Target, a DUF1579 domain-containing protein from Flavihumibacter (possibly a single domain of it): MEKISFAISLERGKHLDLQKFAGNWKGTSKVWFEPDVLADESPVQGSIEPILEGRFLLHRYTTHFKDRAIEGLYIIGFDLQSNQFQVAWVDSFHMSTAIMMSKGNPNDHDFEVLGSFPDHQQPPQYWGWRTDMHFEGEELVIVAYMISPAGQSQLATEIRYRAC

Starting nanobody: QVQLVESGGGLVQAGGSLTLSCVASGRTDRIFYMGWFRQAPGKEREFVAAISVDVNITNYADSVKGRFTISRDDAKNTVYLQMNSLKPEETAVYYCAAGTGPLYYSSPLAYDYWGQGTQVTVSS

Folding the sequences together gives this model.
């Protein structure tokens, strides 16, 4: 594909595609730590807004894990130079003080990025964290999968939003 | 303002078993994981096992899977580590630790509170 400018991308490219996620949202947040065993389901509120003249989205959300309040934030973009989606994620429950950086090549899907977090075993290993954002009808679904060092994927979190 | 007190260490023959205990007190309402780490002479502190306090999810270092079992008694705010088939290289000071979030349970840096440690010696 021919490289395009930011102005063209915002008019008819990936930066326009990202704008479809923008909105004020509310819904449910689900967390799994083991396959098929729901650990928690809580209300979530969030906003996804274009920032810096549409170069990025800022997704801020609040939810709970049981009685523990959670705040989180994603900075979401598409880098024209590398032709990749990029996400920075922070979360007061899941991430401690870390920032997870995730990247994904554009493909036939709306949005998919892969990050990682360390397993400090001996020898050290890394787990994958794959995040997908897509629409199911009017619902915006943000789902993440935890990928073991052996490559096994399991559902970890799901936010399911409706416009509010 | 969380205090952690380990007990149950001692001398055991190779192939033997030992149970460690850790009692938590103070402001425990924010703790999500309690874990065990160990430090052998001249080595870095390494992850052994962790258990969530809310949902009983357990995690183990690969080197101890199938031999060690972590468990929790919520009524006593106590976490146990059952160690079976002990090996001489598992001689170490074992530390109890408590942390607040799920993804970094194997990193010592993710744990805010630590016990004073209990010695485990496995003789050949």
């Amino acid at each position: 594909m021919e490289k395009i400018s930011f102005a063209i991308s915002l008019e008819r490219g990936k930066h326009l595609d990202l704008q479809k996620f923008a909105g004020n949202w509310k819904g449910t947040s689900k967390v799994w730590f083991e396959p098929d065993v729901l650990a928690d389901e809580s209300p979530v509120q969030g906003s996804i807004e274009p920032i810096l003249e549409g170069r990025f989205l800022l997704h801020r959300y609040t939810t709970h894990f049981k009685d523990r309040a959670i705040e989180g934030l994603y900075i979401i973009g598409f880098d024209l130079q590398s032709n990749q989606f990029q996400v920075a994620w922070v979360d007061s429950f899941h991430m401690s003080t870390a920032i997870m950086m995730s990247k994904g090549n554009p493909n036939d899907h709306d949005f998919e990025v892969l990050g990682s977090f360390p397993d400090h075993q001996q020898p050290p290993q890394y787990w994958g964290w794959r995040t997908d954002m897509h629409f199911e009808g009017e619902e915006l679904v943000i789902v993440a999968y935890m990928i073991s060092p052996a490559g096994q994927s399991q559902l970890a979190t799901e936010i399911r939003y409706r416009a509010c | 303002q969380v205090q952690l007190v380990e007990s149950g260490g001692g001398l055991v023959q190779a192939g033997g078993s030992l149970t460690l205990s850790c009692v938590a007190s103070g402001r425990t309402d924010r703790i999500f994981y309690m874990g065990w780490f160990r430090q052998a002479p001249g080595k870095e502190r390494e992850f052994v096992a962790a258990i969530s306090v809310d949902v009983n999810i357990t995690n183990y270092a690969d080197s101890v899977k199938g031999r060690f079992t972590i468990s929790r008694d919520d009524a006593k705010n106590t976490v146990y580590l059952q160690m079976n088939s002990l090996k001489p290289e598992e001689t170490a000071v074992y530390y109890c630790a408590a942390g607040t979030g799920p993804l970094y349970y194997s990193s010592p840096l993710a744990y805010d509170y630590w016990g004073q440690g209990t010695q485990v010696t496995v003789s050949s």

The site combined strand residues such as F65, R68, W89 and F117 with loop residues such as F33, F93, H94, M95 and H120. The nanobody's CDR1 and CDR2 lay near target F33, its CDR3 reached across to F117 and H120, and its framework touched Q121. Numbering runs sequentially along each chain and follows no antibody scheme.

All structures and binding effects described here came from computation, with no laboratory measurement behind them. Each round mutated the reference, meaning the best design up to that point, and was compared with it.

Round 1 paired F32→G in CDR1 with Y104→E in CDR3, and was predicted to diminish binding sharply. F32 had rested against target F33, F65, R68 and F93, and Y104 against M95, A98, F117 and P118. The variant could not be placed reliably. Stripping both rings probably cost much nonpolar contact, though their shares could not be separated.

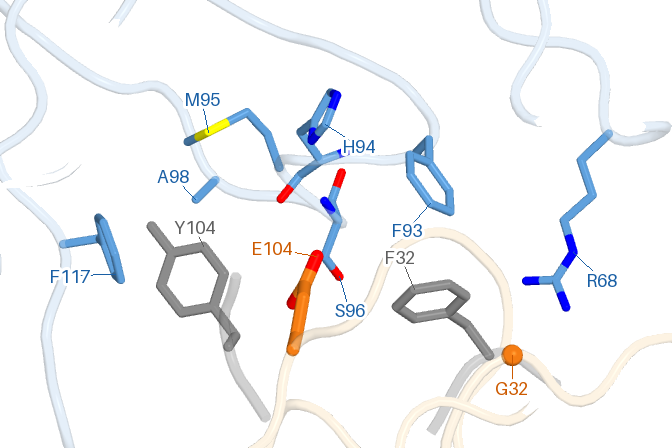
F32→G and Y104→E overlaid on the earlier pose near target R68, F93, M95 and F117, with old side chains gray, new ones orange and target residues blue. Throughout, dashed lines are the polar contacts of just the one model drawn; some don't hold up in repeat predictions, and the text doesn't count them.

In round 2, S107→N in CDR3 was predicted to boost binding. Asparagine lay against target H120 as serine had, while binder Y104 gained a contact with target S96. The benefit may therefore have come from a small adjustment of the loop. This design became the reference.

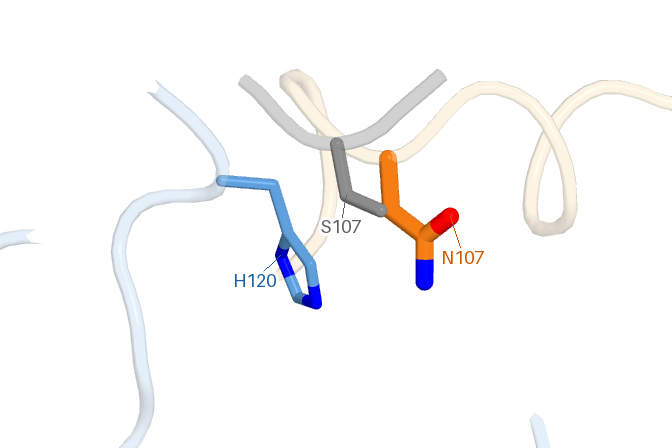
S107→N beside target H120.

Round 3 made I57→T in CDR2, which was predicted to bind worse. Isoleucine had touched target F33 and E34, whereas the smaller, more polar threonine reached only F33. The contact between binder Y104 and target S96 also disappeared. The longer nonpolar side chain seemed to cover this edge better, and I57 stayed.

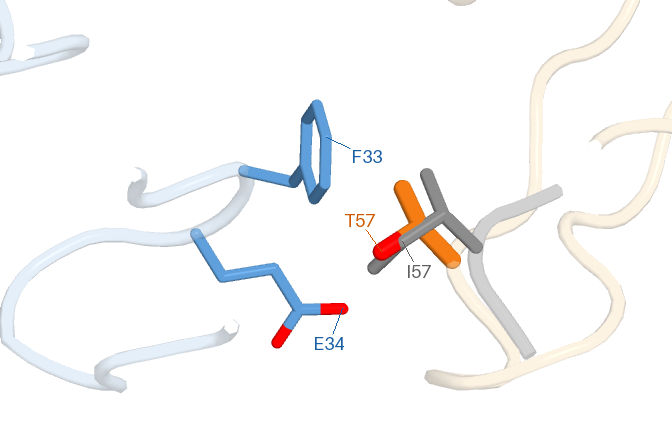
I57→T beside target F33 and E34.

F32→V and S106→L, combined in round 4, were predicted to destabilize the complex severely. No dependable pose emerged. Valine offered less surface than F32 to target F33, F65 and F93, and leucine could not reproduce the side-chain hydrogen bonding of CDR3's S106, which engaged target D119 and the H120 backbone. Either mutation could have been responsible.

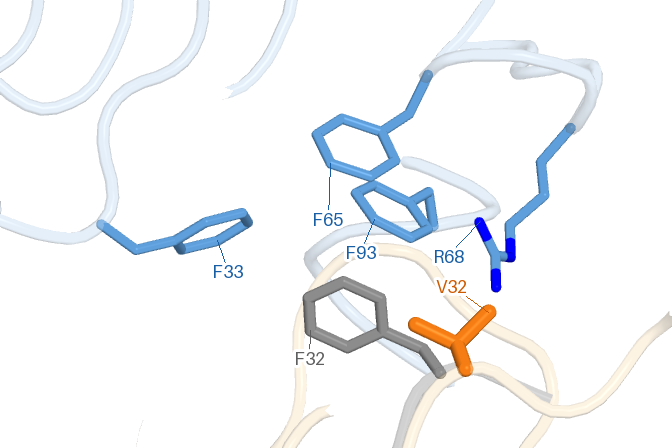
F32→V overlaid on the earlier pose, with target F33, F65, R68 and F93.

Round 5's L103→P, in CDR3, was predicted to bind far worse, with an uncertain placement. Leucine had nestled against target H94, F117 and W129. Proline is shorter and restricts the backbone, so it may have both underfilled this aromatic pocket and bent the loop.

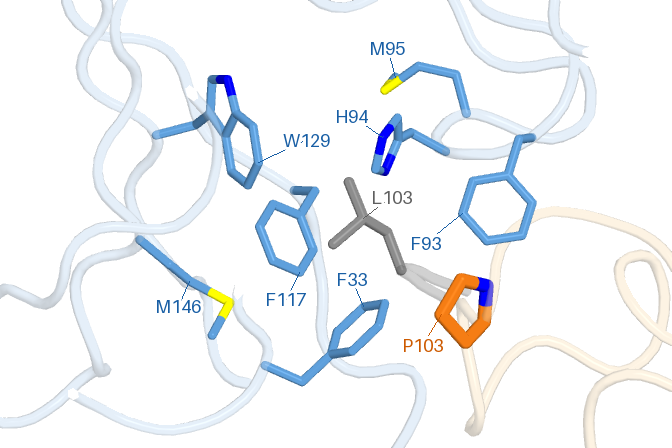
L103→P overlaid on the earlier pose, with target H94, F117 and W129.

Round 6 combined F32→L with L103→P and was predicted to diminish binding greatly. The pair altered the contacts with both the target's phenylalanine cluster and the pocket at W129, and no credible pose remained. Since L103→P was so damaging alone, this said little about F32→L.

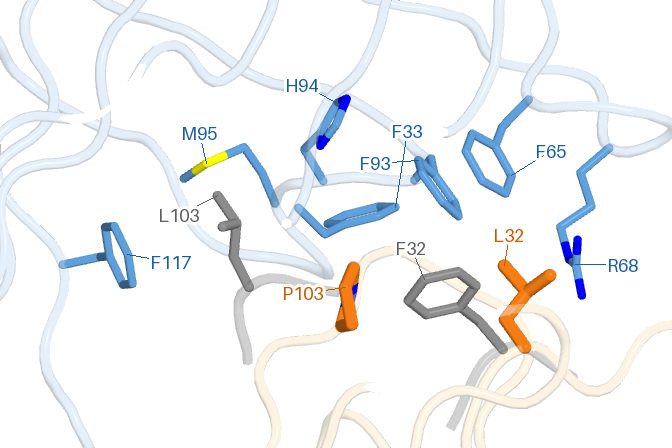
F32→L and L103→P overlaid on the earlier pose, with target F33, F65, F93 and F117.

For round 7, I57→N with T100→M was predicted to bind far worse, leaving the arrangement unresolved. I57 had covered target F33 and E34, while T100 in CDR3 only grazed F93. A polar residue at 57 may have hurt, as in round 3, but the longer methionine could also have contributed.

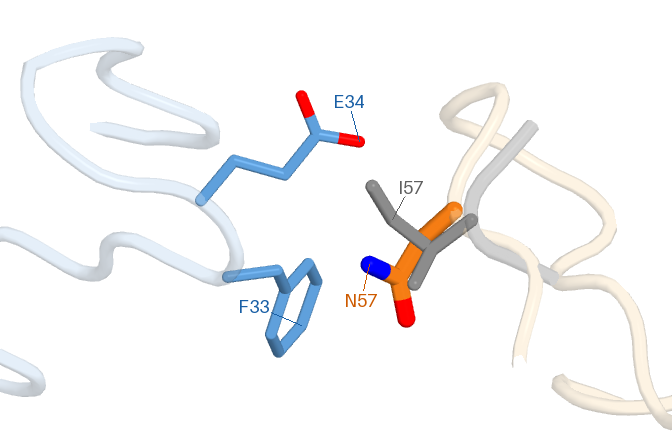
I57→N beside target F33 and E34.

In round 8, L103→F was predicted to destabilize the complex strongly, and the model settled on no reliable pose. A ring might seem a natural partner for target H94, F117 and W129, which leucine had touched. Those contacts did not explain the loss, though the surrounding loop may have been unable to seat it.

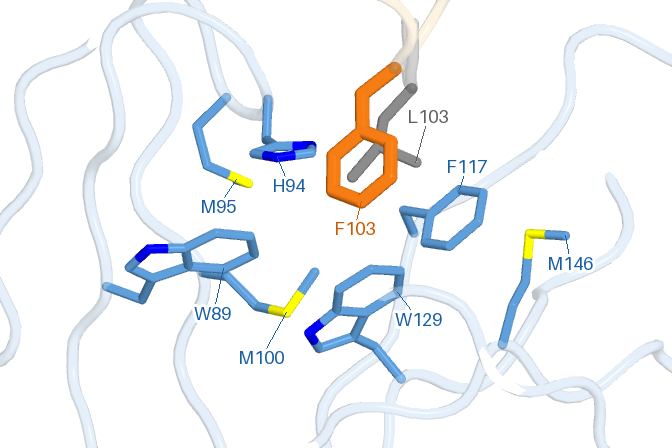
L103→F among target W89, H94, F117 and W129.

S106→D, in round 9, was predicted to bind much worse. Serine had hydrogen-bonded to target D119 and the backbone of H120. The variant's position was uncertain, but a negative charge next to D119 would plausibly be repelled.

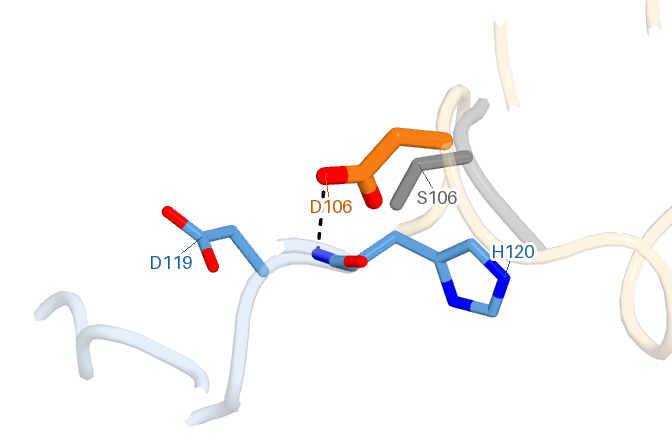
S106→D beside target D119 and H120.

Round 10 introduced G101→A in CDR3, and this was predicted to diminish binding steeply. Glycine had only brushed target F93, yet adding a methyl group left no trustworthy pose. The loop may have needed glycine's backbone freedom, or lacked room for a side chain.

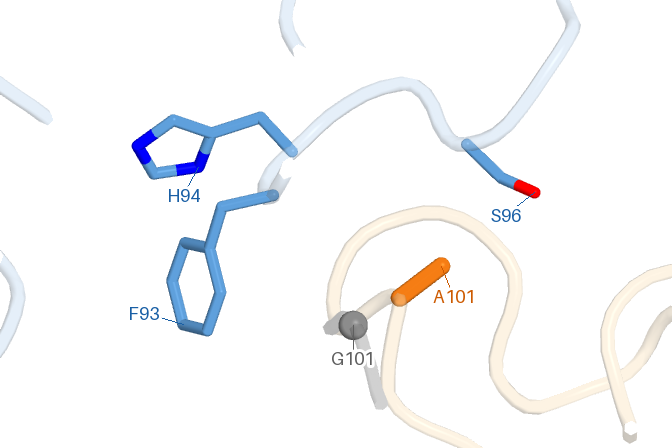
G101→A near target F93, H94 and S96.

P102→L in round 11 was predicted to bind far worse, with no well-defined complex. This CDR3 proline had sat against target F33, F93 and H94. Leucine is also nonpolar, so the loss more likely reflected proline's compact shape or its hold on the backbone.

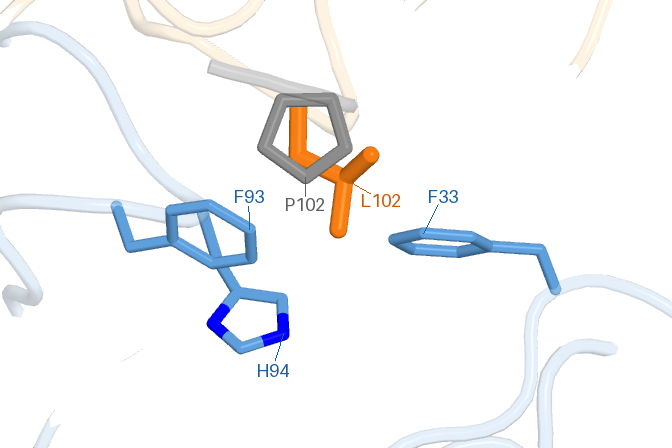
P102→L beside target F33, F93 and H94.

Round 12 joined L103→P to Y104→G and was predicted to destabilize the complex greatly. Besides losing the pocket leucine, the binder gave up a tyrosine that spanned target M95, S96, A98, P118 and H120. It could not be positioned with confidence, and the proline alone was enough to account for that.

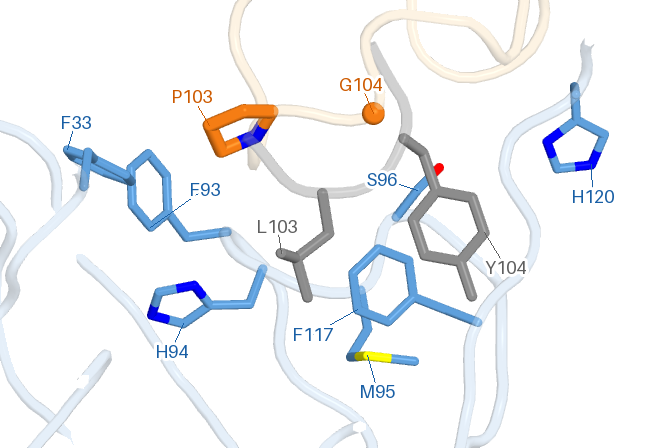
L103→P and Y104→G overlaid on the earlier pose, with target H94, M95, F117 and H120.

In round 13, G101→R was predicted to bind much worse, without a dependable placement. A long, charged side chain replaced a residue that scarcely met target F93. Together with the alanine result, this suggested that the position tolerated side chains poorly, whatever their size.

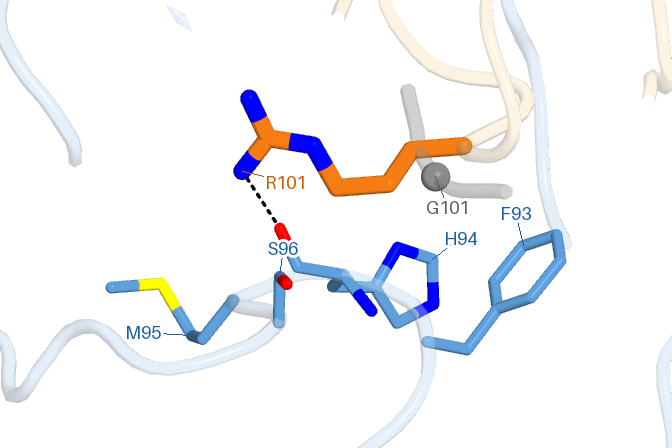
G101→R near target F93, H94, M95 and S96.

Round 14's L103→I was predicted to diminish binding sharply, again leaving the pose in doubt. Isoleucine matches leucine in size but branches closer to the backbone. Fitting against target H94, F117 and W129 therefore seemed to depend on shape as well as hydrophobicity.

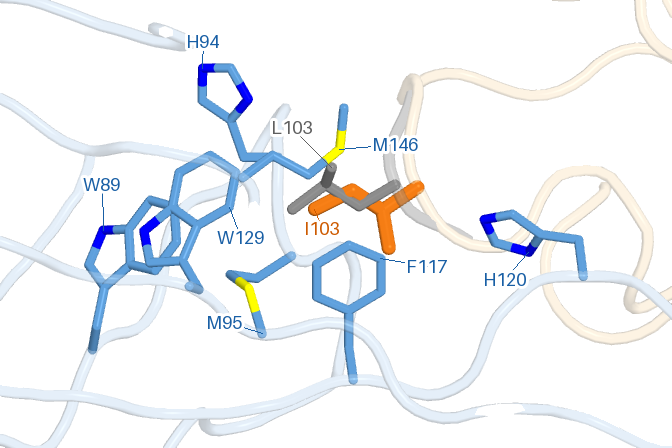
L103→I among target W89, H94, F117 and W129.

P102→F with L103→S, in round 15, was predicted to bind far worse and yielded no convincing arrangement. A bulky ring replaced the proline against target F33, F93 and H94, and a small polar group replaced the leucine facing F117 and W129. Either could have disrupted the fit, and the reference remained the round 2 design.

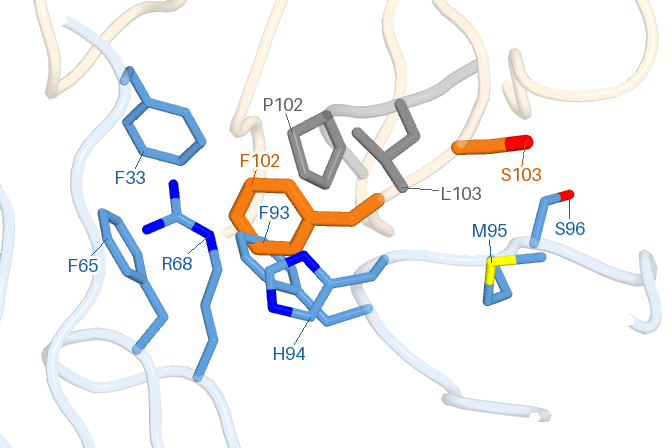
P102→F and L103→S overlaid on the earlier pose, with target F33, F93, H94 and M95.

Round 16 combined T100→V and S106→G, and was predicted to boost binding greatly. Valine packed against target F93, which threonine had only grazed. Glycine gave up serine's hydrogen bonds and made just a glancing contact with target H120, while binder N107 lost touch with that histidine. In the framework, D62 traded its earlier hydrogen bond to target Q121 for one between their backbones and met Q122, and binder K65 gained a hydrogen bond to Q121.

A more nonpolar residue at 100 and a more flexible one at 106 may have let the nanobody settle differently, but neither was tested alone. Both were carried into the new reference.

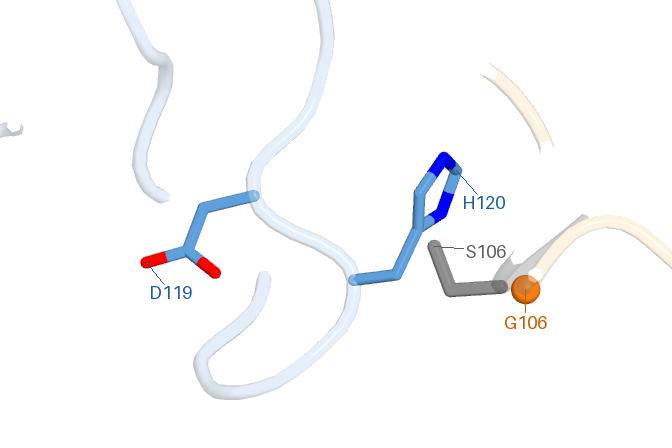
S106→G beside target D119 and H120.

In round 17, F32→L was predicted to destabilize the complex severely, with no reliable pose. Phenylalanine had contacted target F33, F65, R68 and F93. Here the mutation stood alone, suggesting that the cluster needed a broad, flat ring for which leucine was a poor substitute. F32 was kept.

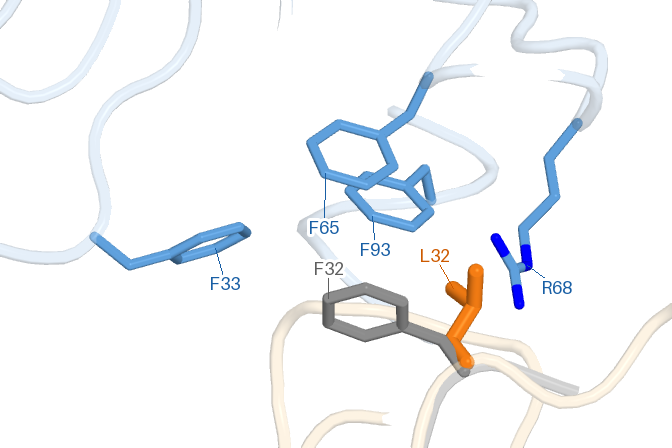
F32→L overlaid on the earlier pose, with target F33, F65, R68 and F93.

Round 18 returned to L103→F, now predicted to bind better. The ring kept leucine's contacts with target W89, H94, F117 and W129 and extended to M95 and M100. The position's backbone hydrogen bond to target H120 survived, while that to H94 did not. Binder Y60 gained a backbone hydrogen bond to target Q121 as binder K65 lost its bond there, and binder V100 and G101 lost their contacts with target F93.

Fuller occupation of the pocket probably outweighed these losses. The same mutation had been strongly unfavorable in round 8, so its benefit depended on T100→V, S106→G or both. It was carried forward.

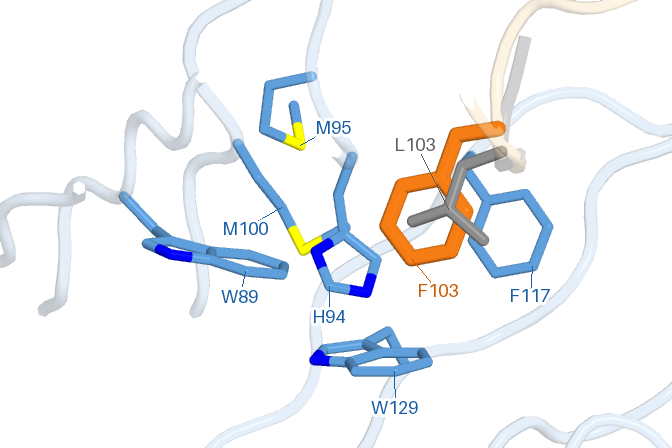
L103→F among target W89, H94, M95, M100, F117 and W129.

The best design overall carried T100→V, L103→F, S106→G and S107→N, all in CDR3. It had a confidently modelled interface and was predicted to bind far better than the starting nanobody.

Final sequence: QVQLVESGGGLVQAGGSLTLSCVASGRTDRIFYMGWFRQAPGKEREFVAAISVDVNITNYADSVKGRFTISRDDAKNTVYLQMNSLKPEETAVYYCAAGVGPFYYGNPLAYDYWGQGTQVTVSS

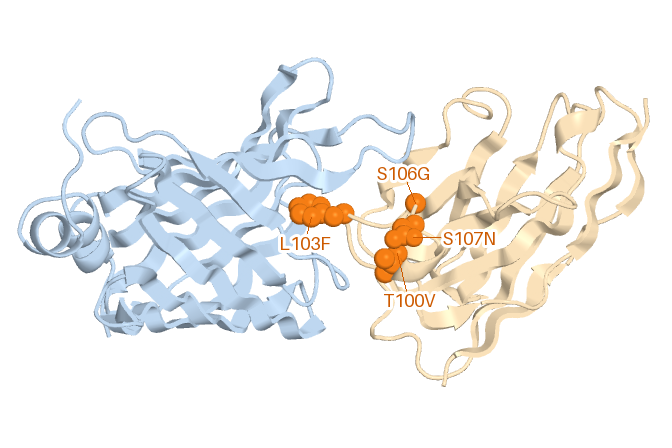
The final complex, with the target pale blue, the binder pale orange and the side chains that differ from the start as orange spheres.

The predictions favored a binder that covered two aromatic patches on this target. The patch around target F33, F65 and F93 called for an aromatic ring at binder position 32 and proline at 102, with a nonpolar isoleucine at 57 along the F33 and E34 edge. The pocket around target W89, H94, F117 and W129 took leucine at 103, or preferably phenylalanine once V100 and G106 were present. Binder Y104 covered the adjoining surface at target M95 and P118, although it was never mutated alone. Asparagine was favored over serine at 107, and framework Y60 and D62 supplied backbone hydrogen bonds to target Q121.

The predictions argued against shrinking binder F32, making 57 polar, adding a side chain at 101, replacing P102, putting proline or isoleucine at 103, and placing an acidic residue at 106 beside target D119. They also favored retesting a chemically sensible pocket mutation after the loop around it has changed.